Reshaping an antibody Fv against a DUF4406 domain-containing protein

The starting design is an antibody Fv that sits against a largely helical face of a DUF4406 domain-containing protein from Planctomycetota. Every structure and binding outcome here comes from a prediction model, and none from an assay.

Target: MAVKVVYVAGAYRAETEWGVVQNIRHAEAVALDIWKLGAMAICPHKNTAHFGGTLPDEVWLQGDLELVRRSDAVCCVAGWDESRGARGEVALARQLSIPVFFSTQEVQAWLSSA

Starting design: VH: EVQLVQSGAEVKKPGASVKVSCKASGYNIYYDFSYWVRQAPGQGLEWIGEIFPPFGARNFNEKFKSRATLTVDTSTSTAYLELSSLRSEDTAVYYCAREITGAYWGQGTLVTVSS VL: DIQMTQSPSSLSASVGDRVTITCKASQNIDDALAWFQQKPGKAPKGLIRSATKLESGVPSRFSGSGSGTDFTLTISSLQPEDFATYYCQQSIGYPYTFGQGTKVEIK

The predicted pose of the binder on its target:
Amino acid sequence: MAVKVVYVAGAYRAETEWGVVQNIRHAEAVALDIWKLGAMAICPHKNTAHFGGTLPDEVWLQGDLELVRRSDAVCCVAGWDESRGARGEVALARQLSIPVFFSTQEVQAWLSSA
Amino acid sequence: EVQLVQSGAEVKKPGASVKVSCKASGYNIYYDFSYWVRQAPGQGLEWIGEIFPPFGARNFNEKFKSRATLTVDTSTSTAYLELSSLRSEDTAVYYCAREITGAYWGQGTLVTVSS
Amino acid sequence: DIQMTQSPSSLSASVGDRVTITCKASQNIDDALAWFQQKPGKAPKGLIRSATKLESGVPSRFSGSGSGTDFTLTISSLQPEDFATYYCQQSIGYPYTFGQGTKVEIK
């Protein structure tokens, strides 16, 4: 009866502050949908929102690496492939044989088969 | 601006290894992918693998996984592809790139494998 | 592996012609499709990413369309420098795979 943990991979940075907000909201929408499916969602966009500049970027990257390692699956937000960070998270998940999904419908199917 | 400069052509015998270098400038190689593709003479393009240094993530086309090694030396801003147990069908131009879809490719390195 | 099939394998066209190249994936790849141009003896050059997005410095006469399994590269008015071989590539699943190429030749 263990709750599955799904890491949400998506863009964070944008050219404008409004674009960053939109990226966070897109990731939040995916995370909420995963919660509604009965899994736990890690939304890294919310975890470190507004922390930019307080520590070197490497700190955030290594934290996200650890979260991916501890997740049961990764679910990608549309546009993830435009983000080096999100692409890196997907590459890490694949190397570790952690399932990678590109829609919450795929997550739902995976949860039903487990 | 962004440039990828590869090592020179190599001639190898079957069973040997080759190590192709790709020196990056204009960006921080640590925070980006290095992506490797080859093209046999008169043939199309074939993906070999990728490396993302911050996570130590390396992924390969299964065809090459047992013989290919990808590394990055951040101090020299250089990516490396090493391919072992070479055969004549490994004769190709080897390219590095910053992006899998990218506009930034190295000039290519011809590796010729012949007895 | 996801098979990428380009059509046609070659075509002849004149300067000013509208040229269309298609690429079909053996399974859904969403919009994870790129187009490349390659001239003899040169490295490939990325033109389009994410099916429709022009790479920096690529002339606006190039455009991409499609999603899922069927994709199209269009050159609205062929120029002398556009005679080359064009490849599509999917990047959603390993191994990343390329189409077999489409050679665009001068008529």

Heavy and light chain residues carry the prefixes H: and L:, and target residues have none. Numbering is sequential along each chain.

H:Phe33, H:Phe52 and H:Phe55 gather around Gly88, where the absence of a side chain lets rings approach the helix closely. H:Asp32 forms a salt bridge with Arg84, while L:Arg49 and L:Lys53 pair with Glu82. Each trial is compared with the baseline, the best design so far.

The first trial is H:N59W + L:D30F. H:Asn59 hydrogen bonds to the backbone of Ala91 and Gln95, while L:Asp30 just grazes Phe102. The variant ranks far lower. L:Phe30 reaches Phe102 and Ser103, but H:Trp59 loses Gln95, and H:Tyr30 and H:Phe55 lose contacts too. A bulky indole may fit poorly where a small amide meets the backbone.

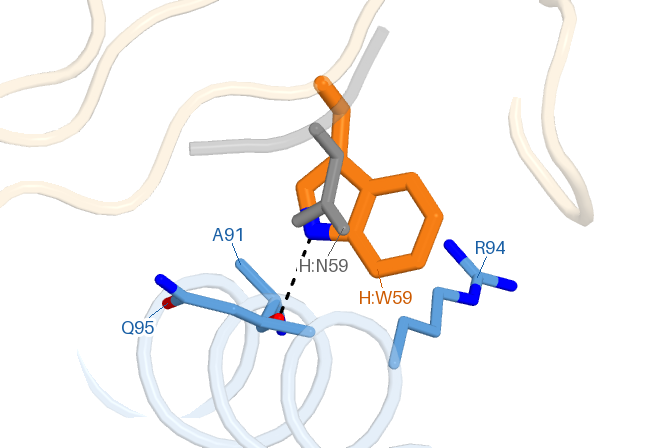
H:N59W near Ala91, Arg94 and Gln95, with the old side chain gray, the new one orange and target residues blue. The close-ups each come from a single predicted structure, whose polar contacts are dashed; only those that persist from model to model count as bonds in the text.

Next comes H:Y30P + H:R58T. H:Tyr30 hydrogen bonds to Glu58, and the backbone of H:Arg58 bonds to Gln95. The pair is predicted to weaken binding greatly. Both bonds disappear, as does the salt bridge from L:Lys53 to Glu82. That distant loss suggests the whole Fv shifts.

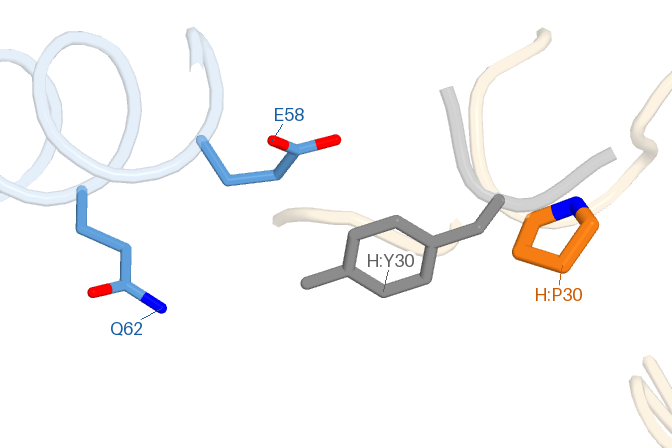
H:Y30P with Glu58 and Gln62.

H:F55W + H:R58S changes the same Gln95 partner and the ring lying among Leu61, Leu65, Gly88, Glu89 and Leu92. It comes out far behind in the prediction. The model cannot place the Fv reliably, so crowding by the larger ring is only a guess.

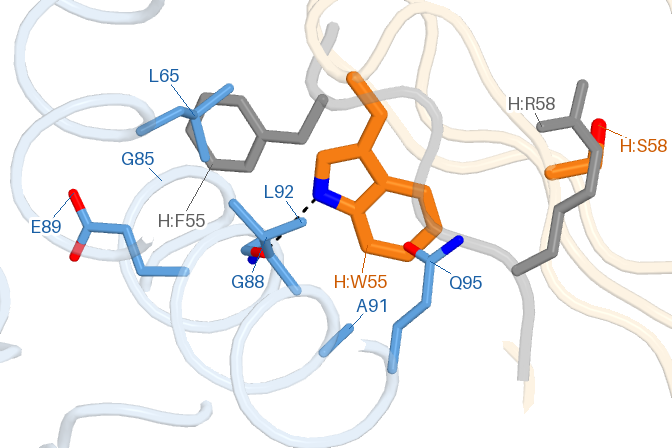
H:F55W + H:R58S with Leu65, Gly88, Leu92 and Gln95.

L:I92L + L:Y94Q alters CDR-L3, where L:Ile92 touches Phe102 and bonds to Arg94 through its backbone, and L:Tyr94 leans on Arg94. This design ranks higher and becomes the baseline. The new residues keep those contacts, while Arg94 gains a hydrogen bond from L:Tyr96 and a contact with H:Asn59. H:Tyr30 and L:Arg49 lose some packing. The slimmer glutamine may let Arg94 settle between the chains, though leucine could also contribute.

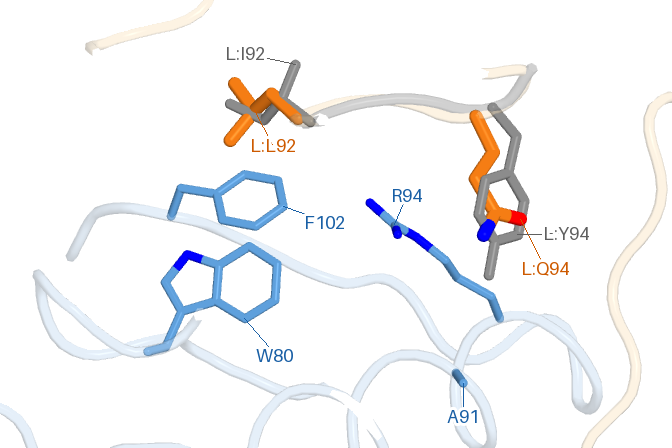
L:I92L + L:Y94Q with Trp80, Ala91, Arg94 and Phe102.

In H:F33V + H:G56L, the original phenylalanine spans Arg87, Gly88 and Ala91, and the glycine brushes Gln95. The prediction puts the variant behind. Valine reaches only Arg87, leucine adds little, and H:Phe55 slips off Leu61, Gly88 and Glu89. Despite new contacts from H:Tyr31 and H:Phe52, the aromatic cluster seems to loosen.

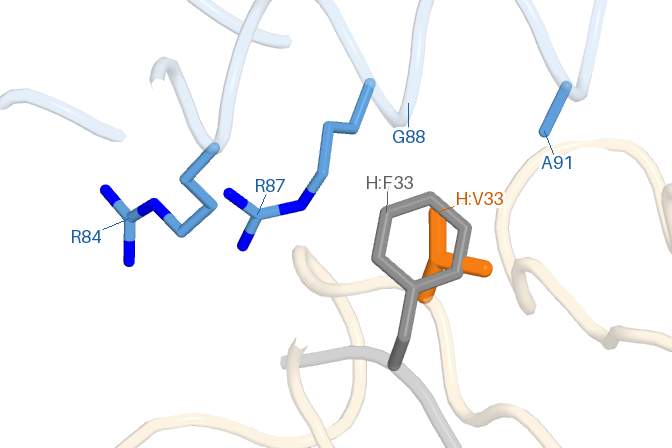
H:F33V with Arg84, Arg87, Gly88 and Ala91.

H:F33Y + H:R98K adds a hydroxyl to that same ring and replaces an arginine lying close to the like-charged Arg84. Predicted binding weakens sharply. No dependable pose emerges, so contacts cannot explain why such conservative substitutions cost so much.

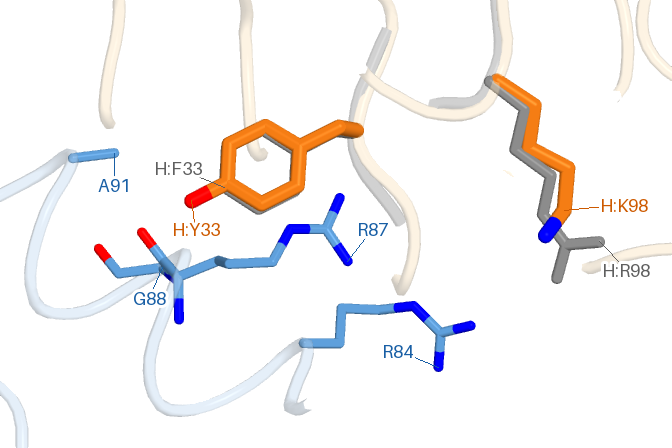
H:F33Y + H:R98K laid onto the baseline pose, with Arg84, Arg87, Gly88 and Ala91.

The next trial is H:Y31N + H:A57K. H:Tyr31 now only skims Glu58 and Arg84, while H:Ala57 nestles against Ala91 and Leu92. The design ranks far lower, with its placement uncertain. A long, charged lysine plausibly suits that close, nonpolar contact poorly.

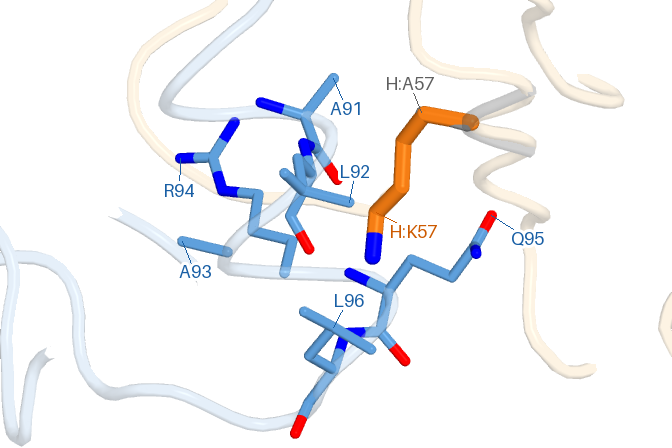
H:A57K laid onto the baseline pose, with Ala91, Leu92 and Gln95.

H:A57K + H:R98K combines the two lysine substitutions, at the Ala91 and Leu92 contact and beside Arg84. It too falls far behind in the prediction, without a trustworthy pose. Each lysine has now appeared in two losing variants, but neither is tested alone.

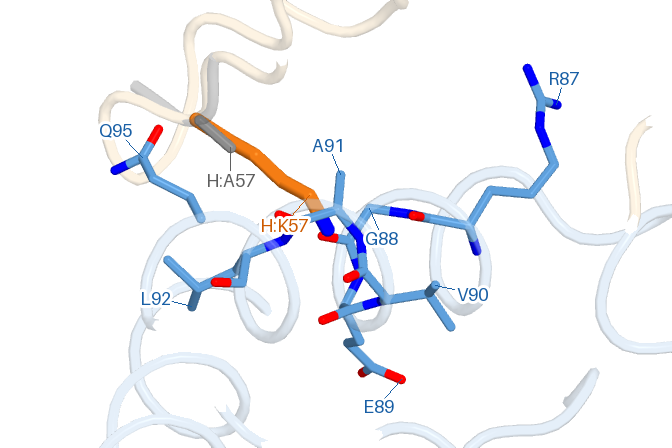
H:A57K laid onto the baseline pose, with Gly88, Ala91 and Leu92.

H:Y35N + H:R98P replaces a tyrosine that hydrogen bonds to Arg87, along with the arginine near Arg84. The ranking is essentially unchanged, and the baseline stays. Neither new residue keeps a steady hold on the target. Relief of charge repulsion may offset the lost bond, or both may matter little.

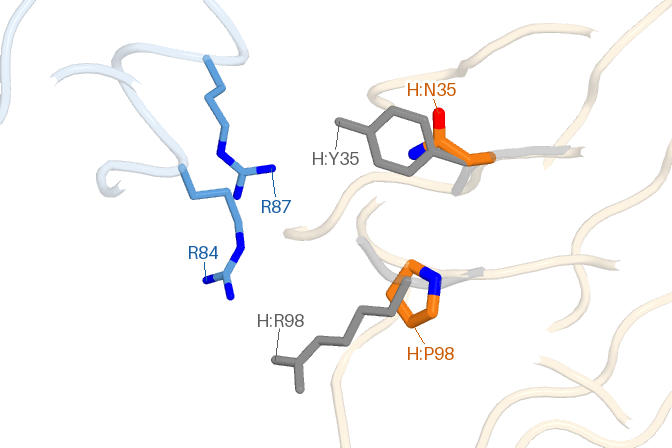
H:Y35N + H:R98P with Arg84 and Arg87.

H:Y31D + H:F55Y changes the tyrosine skimming Glu58 and Arg84 and the ring between the target's leucines. The pair is predicted to strengthen binding and is carried forward. H:Asp31 bonds to Arg84 through its backbone and brings a complementary charge nearby. H:Tyr55 gives up Leu92 but keeps its other neighbors and hydrogen bonds to the Gly85 backbone. Either new bond could contribute.

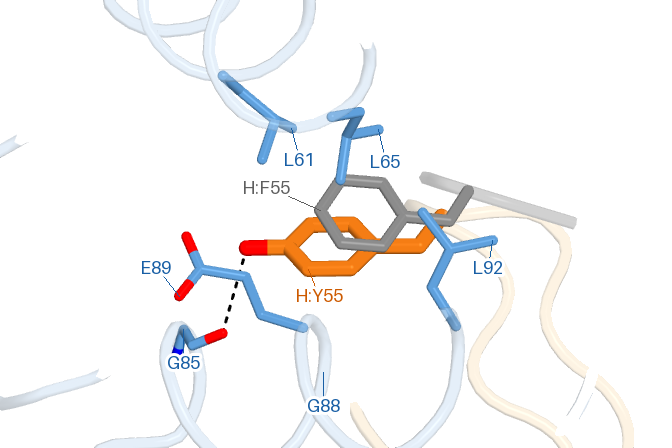
H:F55Y with Leu61, Leu65, Gly85, Gly88, Glu89 and Leu92.

H:Y55F + H:G56P removes that hydroxyl near Gly85 and replaces the glycine brushing Gln95. The result ranks lower. The ring regains Leu92 and loses the Gly85 bond, while H:Asp32 and H:Glu99 gain salt bridges with Arg87. The lost bond may matter, or proline may strain a loop that needs glycine's flexibility.

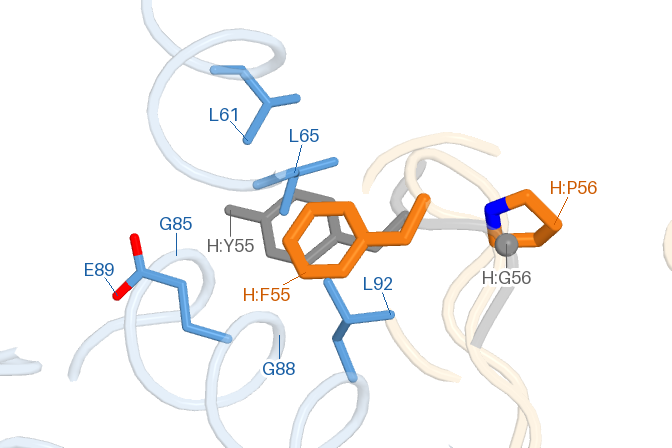
H:Y55F + H:G56P with Leu61, Leu65, Gly85 and Leu92.

H:D31E + H:N59Q lengthens two residues by a methylene each: the aspartate bonded to Arg84 and the asparagine bonded to Ala91 and Gln95. Predicted binding drops steeply. H:Glu31 hardly reaches Arg84, and H:Gln59 keeps the Ala91 bond but loses the one to Gln95. With the chemistry preserved, length is the likely problem at one or both sites.

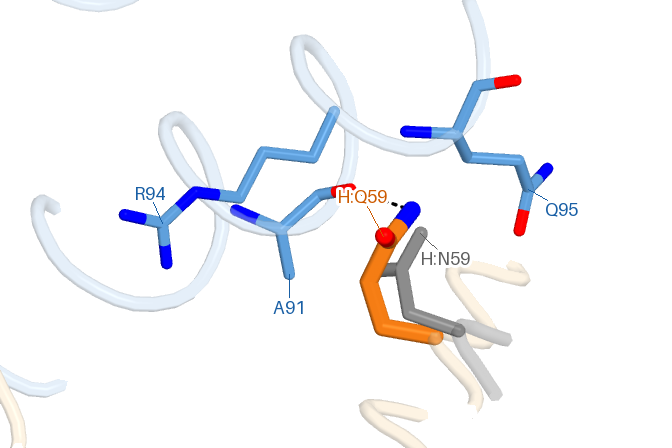
H:N59Q with Ala91, Arg94 and Gln95.

In H:P54R + H:R58I + H:I100Y, the proline lightly touches Gln62 and Leu65, the arginine makes its backbone bond to Gln95, and the isoleucine has no lasting contact. This variant comes out ahead in the prediction and becomes the baseline. H:Arg54 forms a salt bridge with Glu58 and lies against Leu61, H:Tyr100 rests on Arg87, and H:Ile58 preserves the backbone bond. Arginine can offer both charge and a nonpolar stem, and aromatic rings pair well with arginine, so the gain may be shared.

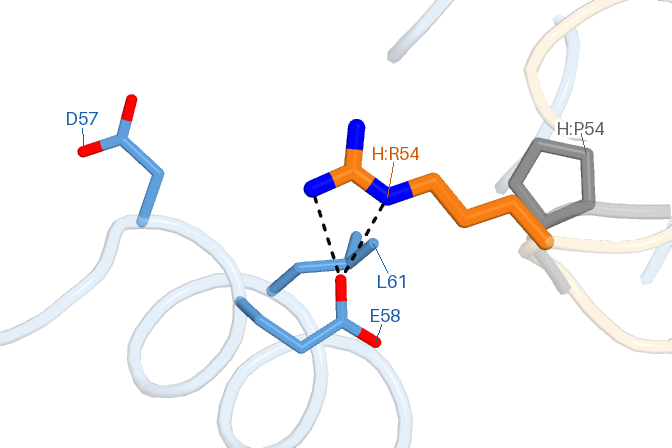
H:P54R with Asp57, Glu58 and Leu61.

H:Y55F + L:Y96P revisits the ring, now lying against Gly85 without the hydrogen bond, and replaces the tyrosine bonded to Arg94. The two designs rank about level, so the baseline is kept. H:Phe55 retains the same neighbors, while L:Pro96 loses Arg94. Neither hydroxyl seems essential here, which casts more suspicion on H:G56P in the earlier pairing.

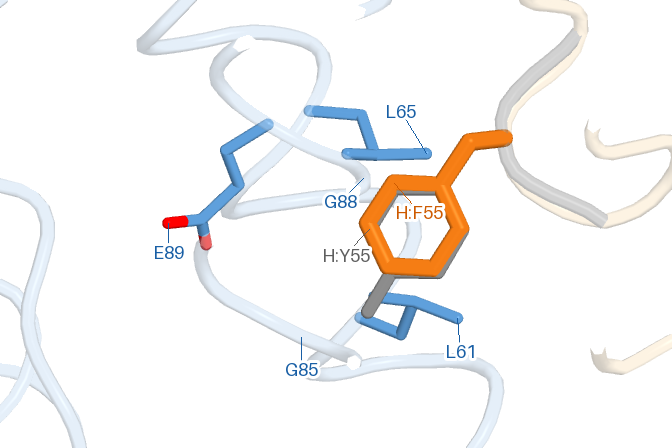
H:Y55F with Leu61, Leu65, Gly85, Gly88 and Glu89.

H:Y55I + H:N59W + L:D31E changes that ring, the asparagine bonded to Ala91 and Gln95, and an aspartate near the like-charged Asp81. It ranks far lower, and the model finds no convincing arrangement. Losing the flat ring and enlarging H:Asn59 are both plausible causes.

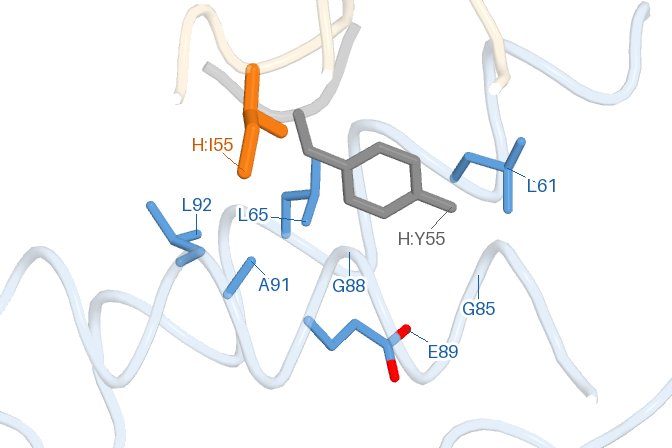
H:Y55I with Leu61, Leu65, Gly85, Gly88 and Leu92.

H:Y55W + H:Y100H + L:S50N replaces the tyrosine over Gly85 and Gly88, the tyrosine on Arg87, and a serine bonded to Glu82. The combination is predicted to weaken binding substantially. Tryptophan loses Gly85, histidine leaves Arg87, and asparagine bonds to Asp81 instead of Glu82. Any of these could contribute, although tryptophan at H:55 has now accompanied two large losses.

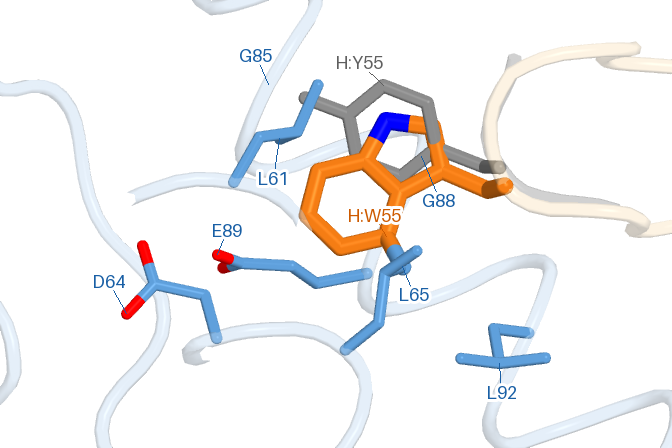
H:Y55W with Leu61, Leu65, Gly85, Gly88 and Glu89.

The best design carries H:Y31D + H:P54R + H:F55Y + H:R58I + H:I100Y + L:I92L + L:Y94Q. It ranks far higher than the start, and its interface is predicted with confidence.

Final design: VH: EVQLVQSGAEVKKPGASVKVSCKASGYNIYDDFSYWVRQAPGQGLEWIGEIFPRYGAINFNEKFKSRATLTVDTSTSTAYLELSSLRSEDTAVYYCAREYTGAYWGQGTLVTVSS VL: DIQMTQSPSSLSASVGDRVTITCKASQNIDDALAWFQQKPGKAPKGLIRSATKLESGVPSRFSGSGSGTDFTLTISSLQPEDFATYYCQQSLGQPYTFGQGTKVEIK

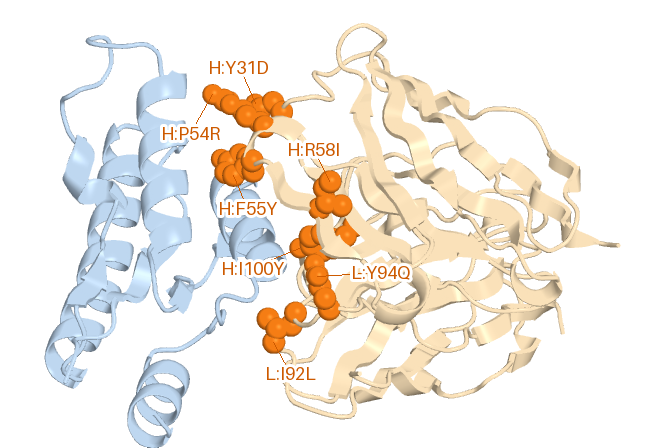
The final complex, with the target pale blue, the binder pale orange and side chains that differ from the start as orange spheres.

Because substitutions come in groups, the lessons for single positions are inferences. The predictions favor an aromatic center around Gly88: phenylalanine at H:33 and H:52, and tyrosine or phenylalanine at H:55 against Leu61 and Leu65. Beside it they favor compact residues, with glycine at H:56, alanine at H:57 against Ala91 and Leu92, and asparagine at H:59 for the target backbone.

Around that center, the favored design answers the target's charges. H:Arg54 meets Glu58, H:Asp32 meets Arg84, and L:Arg49, L:Ser50 and L:Lys53 meet Glu82. H:Tyr100 covers Arg87, L:Leu92 and L:Gln94 flank Arg94, and H:Ile58 keeps a backbone bond to Gln95. Aspartate is the favored residue at H:31, though its bond to Arg84 is not evident in the final model.

The predictions argue against tryptophan or isoleucine at H:55, anything tried in place of H:Phe33 or H:Gly56, lysine at H:57 or H:98, and larger side chains at H:59.